# Fitting a helical minibinder to a pentatricopeptide repeat protein

This pentatricopeptide repeat protein from Pentapetalae posed a common chemical problem: its largely helical surface mixed nonpolar side chains with charged ones. Covering the former is generally favorable, whereas burying a charge without a partner is costly.

Target sequence: MINGYGLNGYGTEALKTFADMLHCGIKPNEIVFISVLSACSHCGLEYEGWSWFYSMEEKYGVPPKLAHYACMVDLLSRQGNIEEALEFVNKMPVEPDKRIWGALLAGCRLTPGSIEIAELVADRLVGLDPQNTSYYVILSNLYADQGRWGDVERLRKLLDERGLRKTVGCSMIEAN

The starting binder, with two helices joined by a loop: SDDEVFSEEEVKEMINKALEEAEEEIEEKMEEDDDFDWDEIFEIIYYAFEEIYRLLRRARRNRQ

Predicted complex (target, then binder):
Amino acid sequence: MINGYGLNGYGTEALKTFADMLHCGIKPNEIVFISVLSACSHCGLEYEGWSWFYSMEEKYGVPPKLAHYACMVDLLSRQGNIEEALEFVNKMPVEPDKRIWGALLAGCRLTPGSIEIAELVADRLVGLDPQNTSYYVILSNLYADQGRWGDVERLRKLLDERGLRKTVGCSMIEAN
Amino acid sequence: SDDEVFSEEEVKEMINKALEEAEEEIEEKMEEDDDFDWDEIFEIIYYAFEEIYRLLRRARRNRQ
């Protein structure tokens, strides 16, 4: 079975456990808030996610760290709030990693009209993870969905110039 | 049978210890590798919460 925070049933169970901890007077720490915020992200609980994100430091003395910011970016991206998520990332007091930019790119796939942000995010991701061609495949699909075939061709030539298409294991080399 | 009965204070101490151990393990992973694996971090958190859930359930049964 899948581990981690990818299951909706786990998210609901995590929130129930959290409520029980608070009822018993157990003081939450940083890992508790990672679980809570991740559960909010997977369950689509934007208001609750923001409430806990601000409460964690103000009420419980737990300053947010990279993992907590990543959970909020993921929540905003899943809700389609891509511009808000990008602004949140630009104002973070810590340097975003590829998981944070990846959450933004994934949100762009779900949100029509976000292709300019997807372009920016894909460039950041390639800078962090140069051997991963999936970022350009996602961007190419976004261009194709909008009929921007010139941009699709430009990405194909870019991958050829960098010698990256052979590691994708897909039909970009040819129709296998 | 449920052979051990834990007081509310003992359960809270066990939960706090589980949280401290998970936090220490995460800190060690982050110090060992500048490019730490987030999936590994989330797995540590998952098992910590699973243990906390079990401890809270045992406390409820012991109130019978």
């Amino acid at each position: 079975m899948i581990n981690g925070y990818g299951l909706n049933g786990y998210g609901t169970e995590a929130l129930k456990t959290f409520a029980d901890m608070l009822h018993c007077g157990i003081k939450p720490n940083e890992i508790v808030f990672i679980s809570v915020l991740s559960a909010c992200s997977h369950c689509g609980l934007e208001y609750e996610g923001w409430s806990w994100f601000y409460s964690m430091e103000e009420k419980y003395g737990v300053p947010p760290k990279l993992a907590h910011y990543a959970c909020m970016v993921d929540l905003l991206s899943r809700q389609g709030n891509i511009e808000e998520a990008l602004e949140f990332v630009n104002k973070m007091p810590v340097e975003p990693d590829k998981r944070i930019w990846g959450a933004l790119l994934a949100g762009c796939r779900l949100t029509p009209g976000s292709i300019e942000i997807a372009e920016l995010v894909a460039d950041r991701l390639v800078g962090l993870d140069p051997q991963n061609t999936s970022y350009y495949v996602i961007l190419s699909n976004l261009y194709a969905d909008q009929g921007r075939w010139g941009d699709v061709e430009r990405l194909r030539k870019l991958l050829d110039e960098r010698g990256l298409r052979k590691t994708v294991g897909c039909s970009m080399i040819e129709a296998n | 049978s449920d052979d051990e009965v834990f007081s509310e204070e003992e359960v809270k101490e066990m939960i706090n210890k589980a949280l401290e151990e998970a936090e220490e393990e995460i800190e060690e992973k982050m110090e060992e590798d500048d490019d730490f694996d987030w999936d590994e971090i989330f797995e540590i958190i998952y098992y910590a919460f699973e243990e906390i859930y079990r401890l809270l359930r045992r406390a409820r049964r012991n109130r019978q």

All structures and effects on binding were computed rather than measured. Each trial made replacements in the current lead, initially the starting binder.

## The surface around target Val32

Swapped into the current lead in trial 1, L19M and F49L were predicted to impair binding. Binder Leu19, in the first helix, had rested on target Asn29 and Val32, while Phe49, in the second, covered target Ala14, Thr17, Val32 and Ser35. The variant had no reliable pose. Both new residues were nonpolar, suggesting that hydrophobicity alone was insufficient.

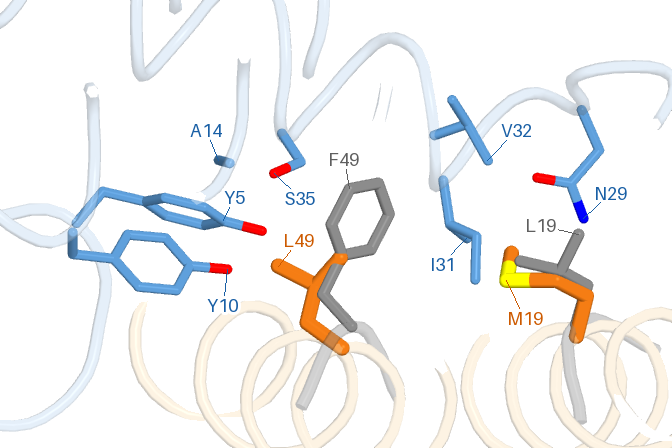
F49L and L19M overlaid on the earlier pose near target Ala14, Asn29 and Val32, with old side chains gray, new ones orange and target residues blue. Here and below, any dashes link polar atoms that lie close in one sampled model; only those that persist from model to model count as bonds in the text.

Trial 2, L19F with I45T, was flagged for a predicted affinity loss. Binder Ile45 had packed against target Ile31, Ile34 and Ser35. Threonine brought a hydroxyl to this mostly nonpolar patch and phenylalanine added bulk at 19, but no dependable placement emerged to implicate either.

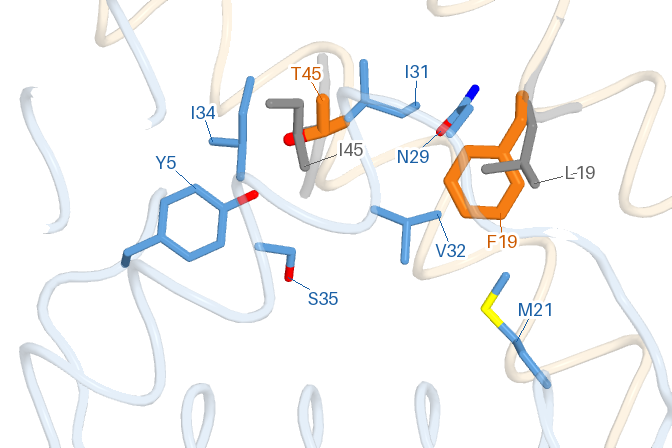
L19F and I45T overlaid on the earlier pose near target Asn29, Ile31 and Ile34.

In trial 3, the L19M/I45M variant's computed affinity seemed lower than the current lead's. Its pose was uncertain too. Both replacements removed branching, perhaps loosening the fit against target Val32 and Ile34.

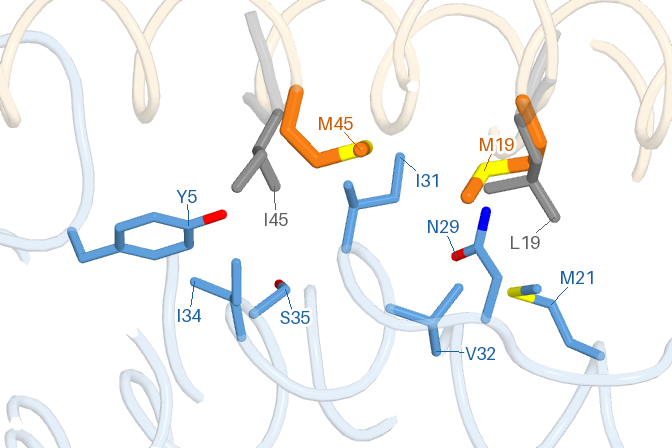
I45M and L19M overlaid on the earlier pose near target Ile31, Val32 and Ile34.

## The margins and the second helix

Introduced in trial 4, A22D and D39L were predicted to weaken binding greatly. Neither binder position had touched the target steadily, and the variant could not be placed, so contacts offered no explanation. Aspartate, a poor helix former, may have unsettled the first helix.

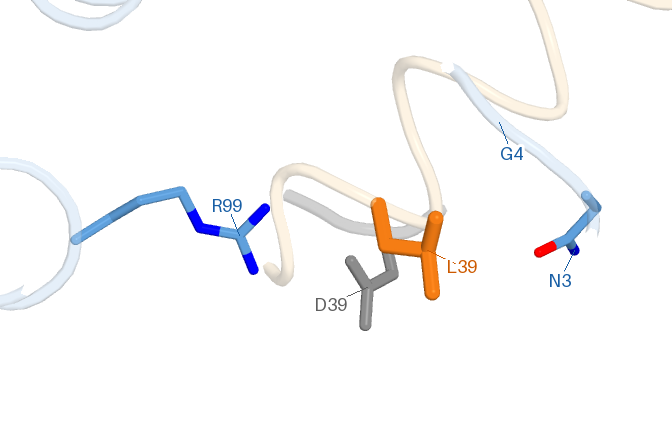
D39L overlaid on the earlier pose near target Asn3, Gly4 and Arg99.

For I15Q with R60K, trial 5 signaled a large predicted loss of affinity. Binder Ile15 had leaned on target Ile26, and binder Arg60 had formed a salt bridge with target Asp20. No convincing complex remained. Lysine preserved the charge, while glutamine made a nonpolar contact polar, a plausible liability.

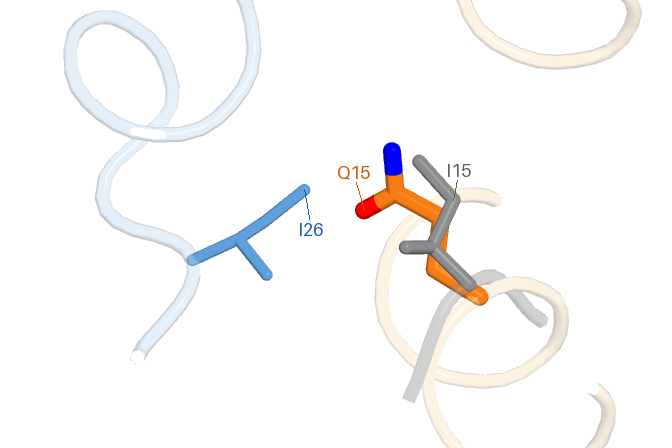
I15Q overlaid on the earlier pose beside target Ile26.

The I52P/Y53L variant of trial 6 appeared to have lower predicted affinity. Binder Ile52 had contacted target Thr17 and Met21, while Tyr53 only grazed target Glu13 and Thr17. Proline lacks the amide hydrogen a helix needs, which might explain the unresolved pose.

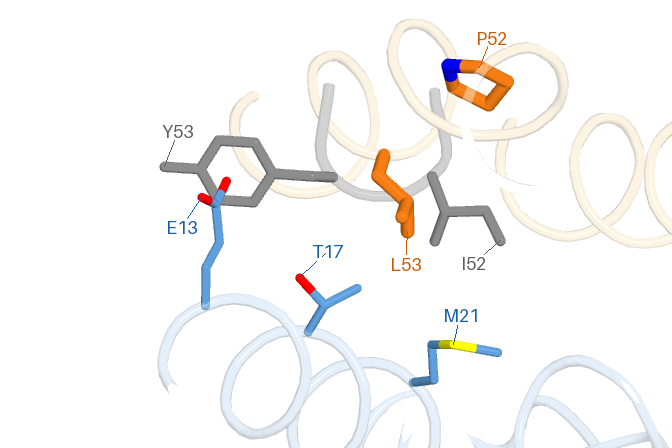
Y53L and I52P overlaid on the earlier pose near target Glu13, Thr17 and Met21.

In trial 7, adding A48E and F49Y impaired modelled binding and left the pose in doubt. Binder Ala48 had made no lasting contact. Glutamate added a charge there, while tyrosine put a hydroxyl on the ring facing target Ala14 and Val32; either could have been costly to bury.

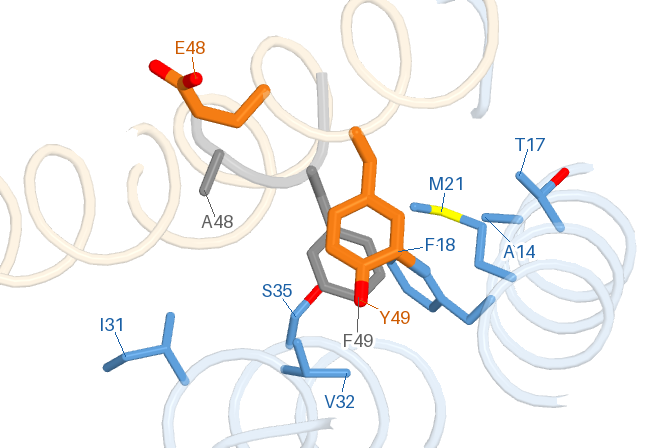
F49Y and A48E near target Ala14, Thr17, Val32 and Ser35.

Trial 8 flagged I45V with R60M for a predicted affinity gain, and this variant became the current lead. Binder Val45 retained isoleucine's contacts with target Ile31, Ile34 and Ser35, while Met60 packed against target Asp20 in place of the salt bridge. Binder Phe42 also reached target Cys71, although binder Ile26 lost target Ile31. Unlike threonine or methionine, valine was both branched and nonpolar, which may have suited position 45, though neither replacement was tested alone.

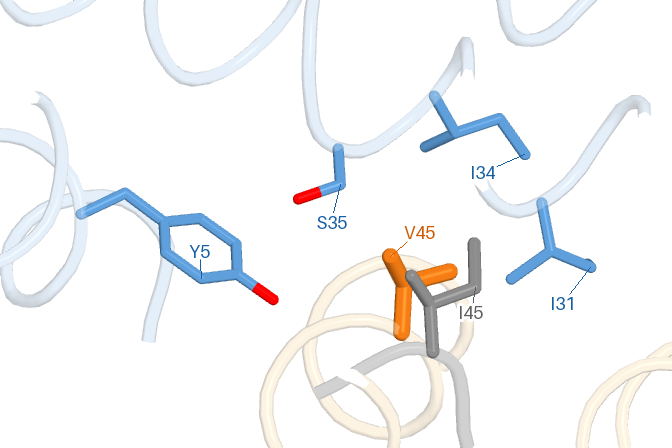
I45V beside target Ile31, Ile34 and Ser35.

Compared with this new lead, D35Y with F49Q in trial 9 seemed to have lower computed affinity. Binder Asp35, in the loop, had paired with target Lys98. Tyrosine removed that charge and glutamine offered a polar amide to target Val32, either of which might account for the lack of a credible pose.

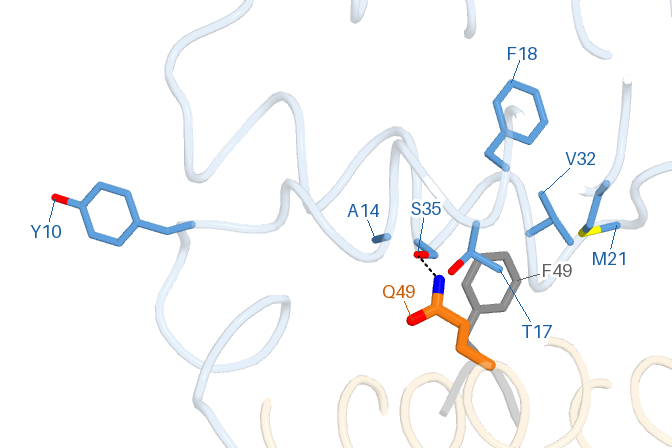
F49Q near target Ala14, Thr17, Val32 and Ser35.

## The two helices side by side

Placed in the current lead in trial 10, I15M and M60H were predicted to hinder binding. The fit became indeterminate. Methionine lacked isoleucine's branched shape against target Ile26, and histidine presented a rigid, polar ring where a flexible chain had met target Asp20.

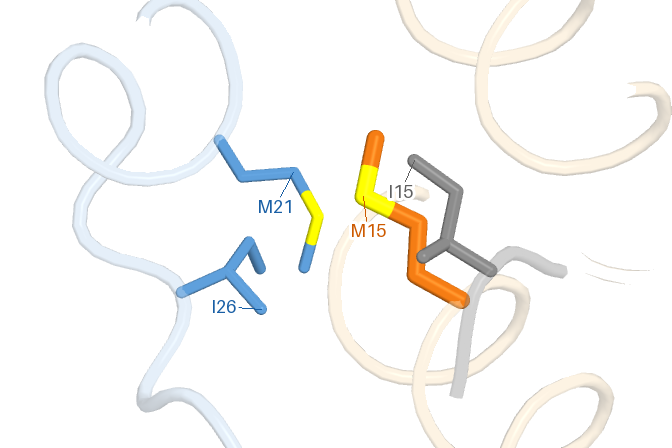
I15M near target Met21 and Ile26.

Trial 11 marked I15M with F49Y as a predicted loss of affinity. Again no trustworthy arrangement emerged against target Ile26 and Val32. Each replacement had now fared poorly with two different partners, casting suspicion on both without isolating either.

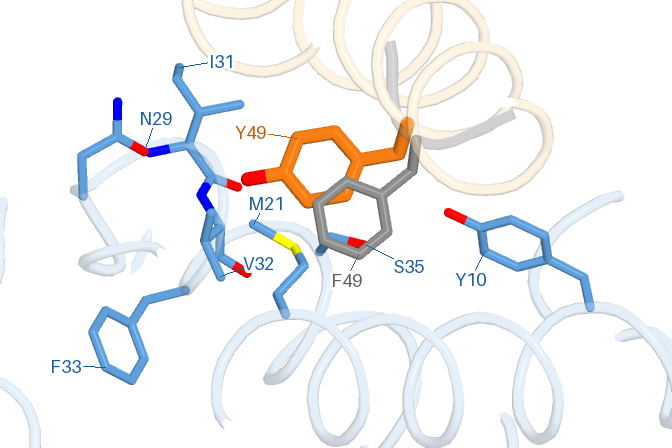
F49Y overlaid on the earlier pose near target Ile31, Val32 and Ser35.

Modelled affinity for the K12M/E23Q variant of trial 12 appeared lower than the current lead's. Binder Lys12 had touched target Ile26 and hydrogen-bonded to the backbone of target Cys24, while binder Glu23 lay against target Ile31, near the like-charged Glu30. The new pose was unreliable. Any relief of repulsion by glutamine may have been outweighed by losing lysine's amine.

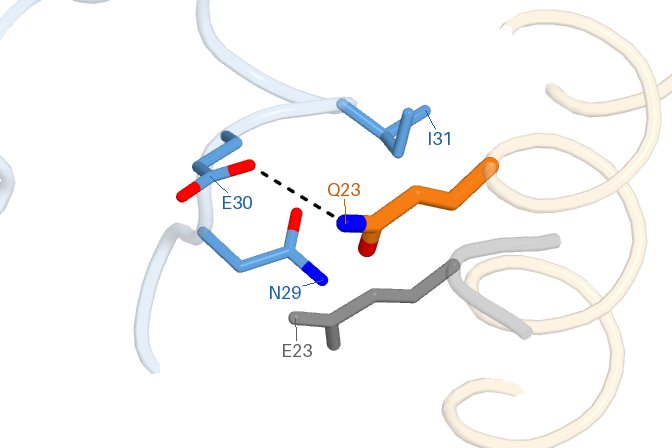
E23Q beside target Asn29, Glu30 and Ile31.

Swapped in for trial 13, E27D and F49M were predicted to boost binding greatly, and both were carried forward. Binder residue 27 had no steady contact before or after. Met49 kept phenylalanine's contacts with target Thr17, Val32 and Ser35 but released Ala14. Its flexible, nonpolar chain may have fitted where branched leucine and polar tyrosine or glutamine had not, although the contacts did not explain so large a gain or separate the two replacements.

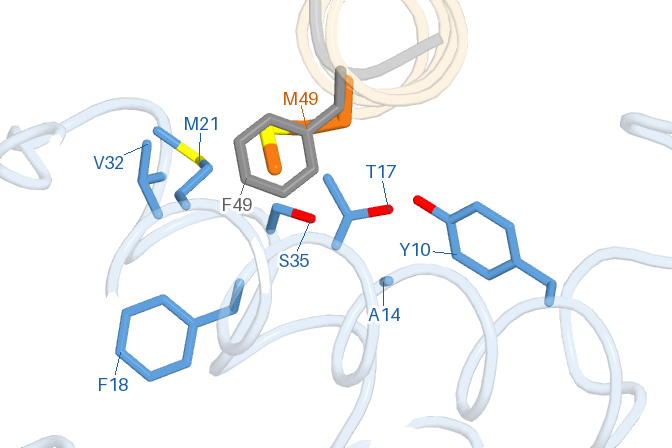
F49M near target Ala14, Thr17, Val32 and Ser35.

## The loop and its neighboring helices

In trial 14, L19G with D33H was flagged for a large predicted drop in affinity, with no well-defined pose. Glycine removed the binder side chain covering target Asn29, Ile31 and Val32, and probably destabilized the helix. Binder Asp33 had bonded to target Lys98 through the backbone, so histidine's effect was harder to infer.

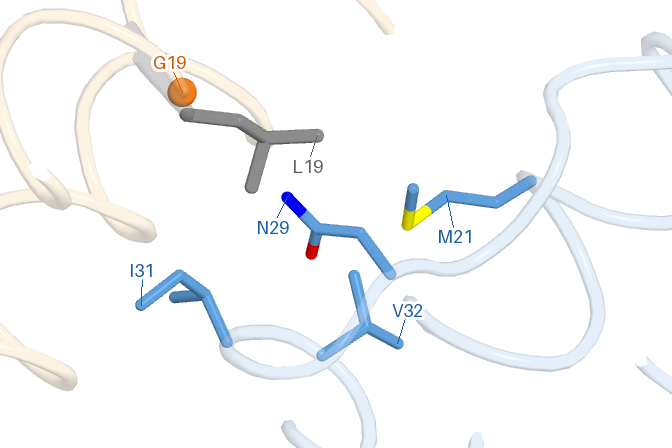
L19G overlaid on the earlier pose near target Asn29, Ile31 and Val32.

The F36L/W38L variant of trial 15 appeared higher in computed affinity and became the current lead. Binder Phe36 had packed on target Arg99, whereas Leu36 made a backbone hydrogen bond to it. Binder Trp38 had spanned target Leu66, Ala67, Ala70 and Arg99, also bonding to the Arg99 backbone; Leu38 sat on target Ala70 and Asp74. Smaller side chains may have let the loop settle, since binder Asp33 gained a backbone bond to target Arg99 and binder Asp35 regained its salt bridge with target Lys98.

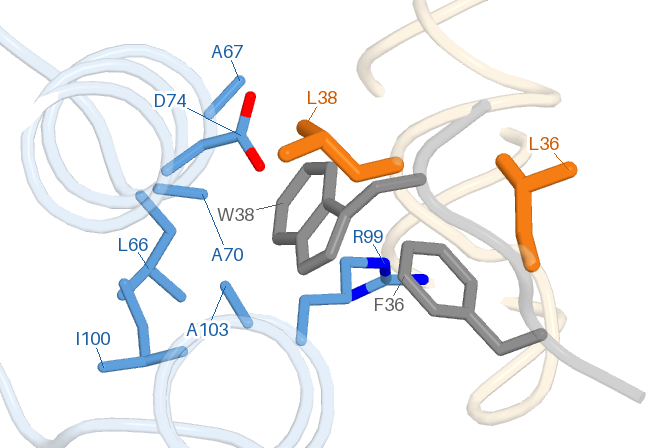
W38L and F36L near target Ala70, Asp74 and Arg99.

Introducing A22V and I41Y in trial 16 sharply impaired predicted binding. Binder Ala22 had by now packed on target Ile31, which valine only brushed. Binder Ile41 had skimmed target Ile34 and Arg99, whereas tyrosine pressed on target Ile34 and Ala67. The added bulk may have displaced the helices: binder Val45 lost target Ile31, and binder Asp27 lost a salt bridge it had acquired with target Lys65.

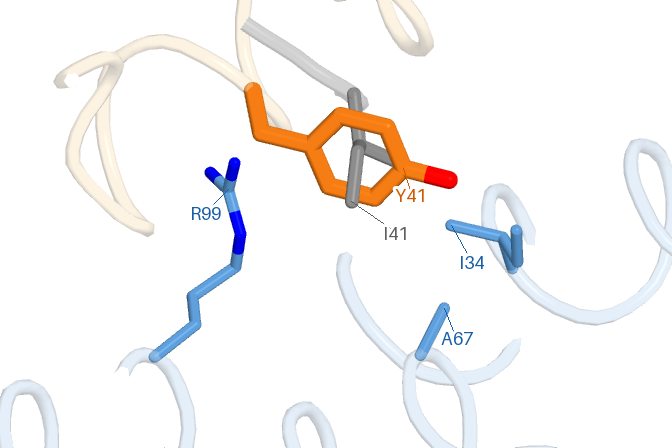
I41Y beside target Ile34, Ala67 and Arg99.

Trial 17 flagged K12F with L38H for a predicted affinity loss. Binder Phe12 still touched target Cys24 and Ile26 but lacked lysine's hydrogen bond. Binder His38 left target Ala70 and Asp74 for Leu66 and Arg99, and hydrogen-bonded to target Asp97. That gain apparently did not offset the losses, which included binder Asp33's backbone bond to target Arg99.

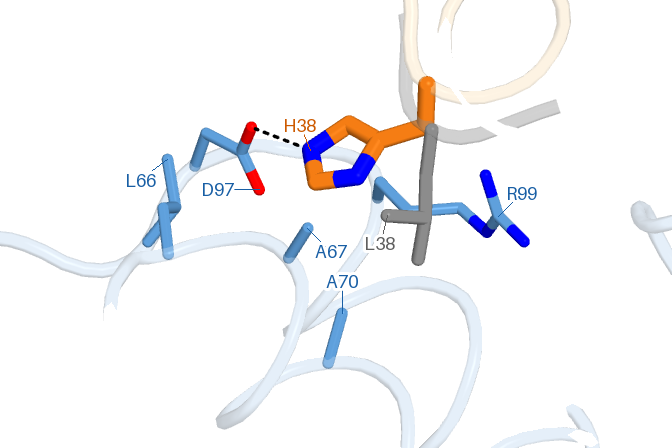
L38H, with the old binder overlaid on the new pose, near target Leu66, Ala70, Asp97 and Arg99.

## What the site favored

The best design came from trial 15 and carried E27D, F36L, W38L, I45V, F49M and R60M. It had a confidently modelled interface and was predicted to bind far better than the starting binder.

Final sequence: SDDEVFSEEEVKEMINKALEEAEEEIDEKMEEDDDLDLDEIFEIVYYAMEEIYRLLRRAMRNRQ

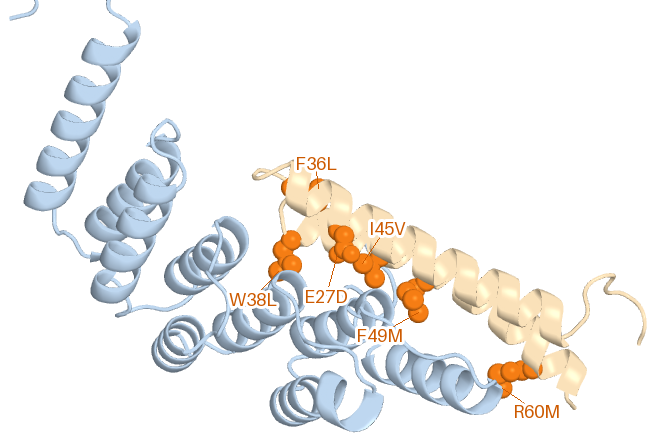
The whole final complex, with the target pale blue, the binder pale orange and side chains that differ from the start as orange spheres.

Because replacements came in pairs, individual preferences remained inferences. The predictions favored a nonpolar center, with small, branched binder Val45 and flexible Met49 over target Ile31, Val32, Ile34 and Ser35, and Phe42 reaching target Cys71. Binder Ile15, Leu19 and a small Ala22 lined target Ile26, Asn29 and Ile31, while binder Leu56 and Met60 covered target Asp20 and Cys24.

At the edges, they favored a hydrogen-bond donor at binder position 12 for target Cys24, acids at 27 and 35 for target Lys65 and Lys98, and leucines at 36 and 38, with the loop backbone bonded to target Arg99. They argued against polar side chains at binder positions 15, 45 and 49, extra bulk at 22 and 41, and proline or glycine within the helices.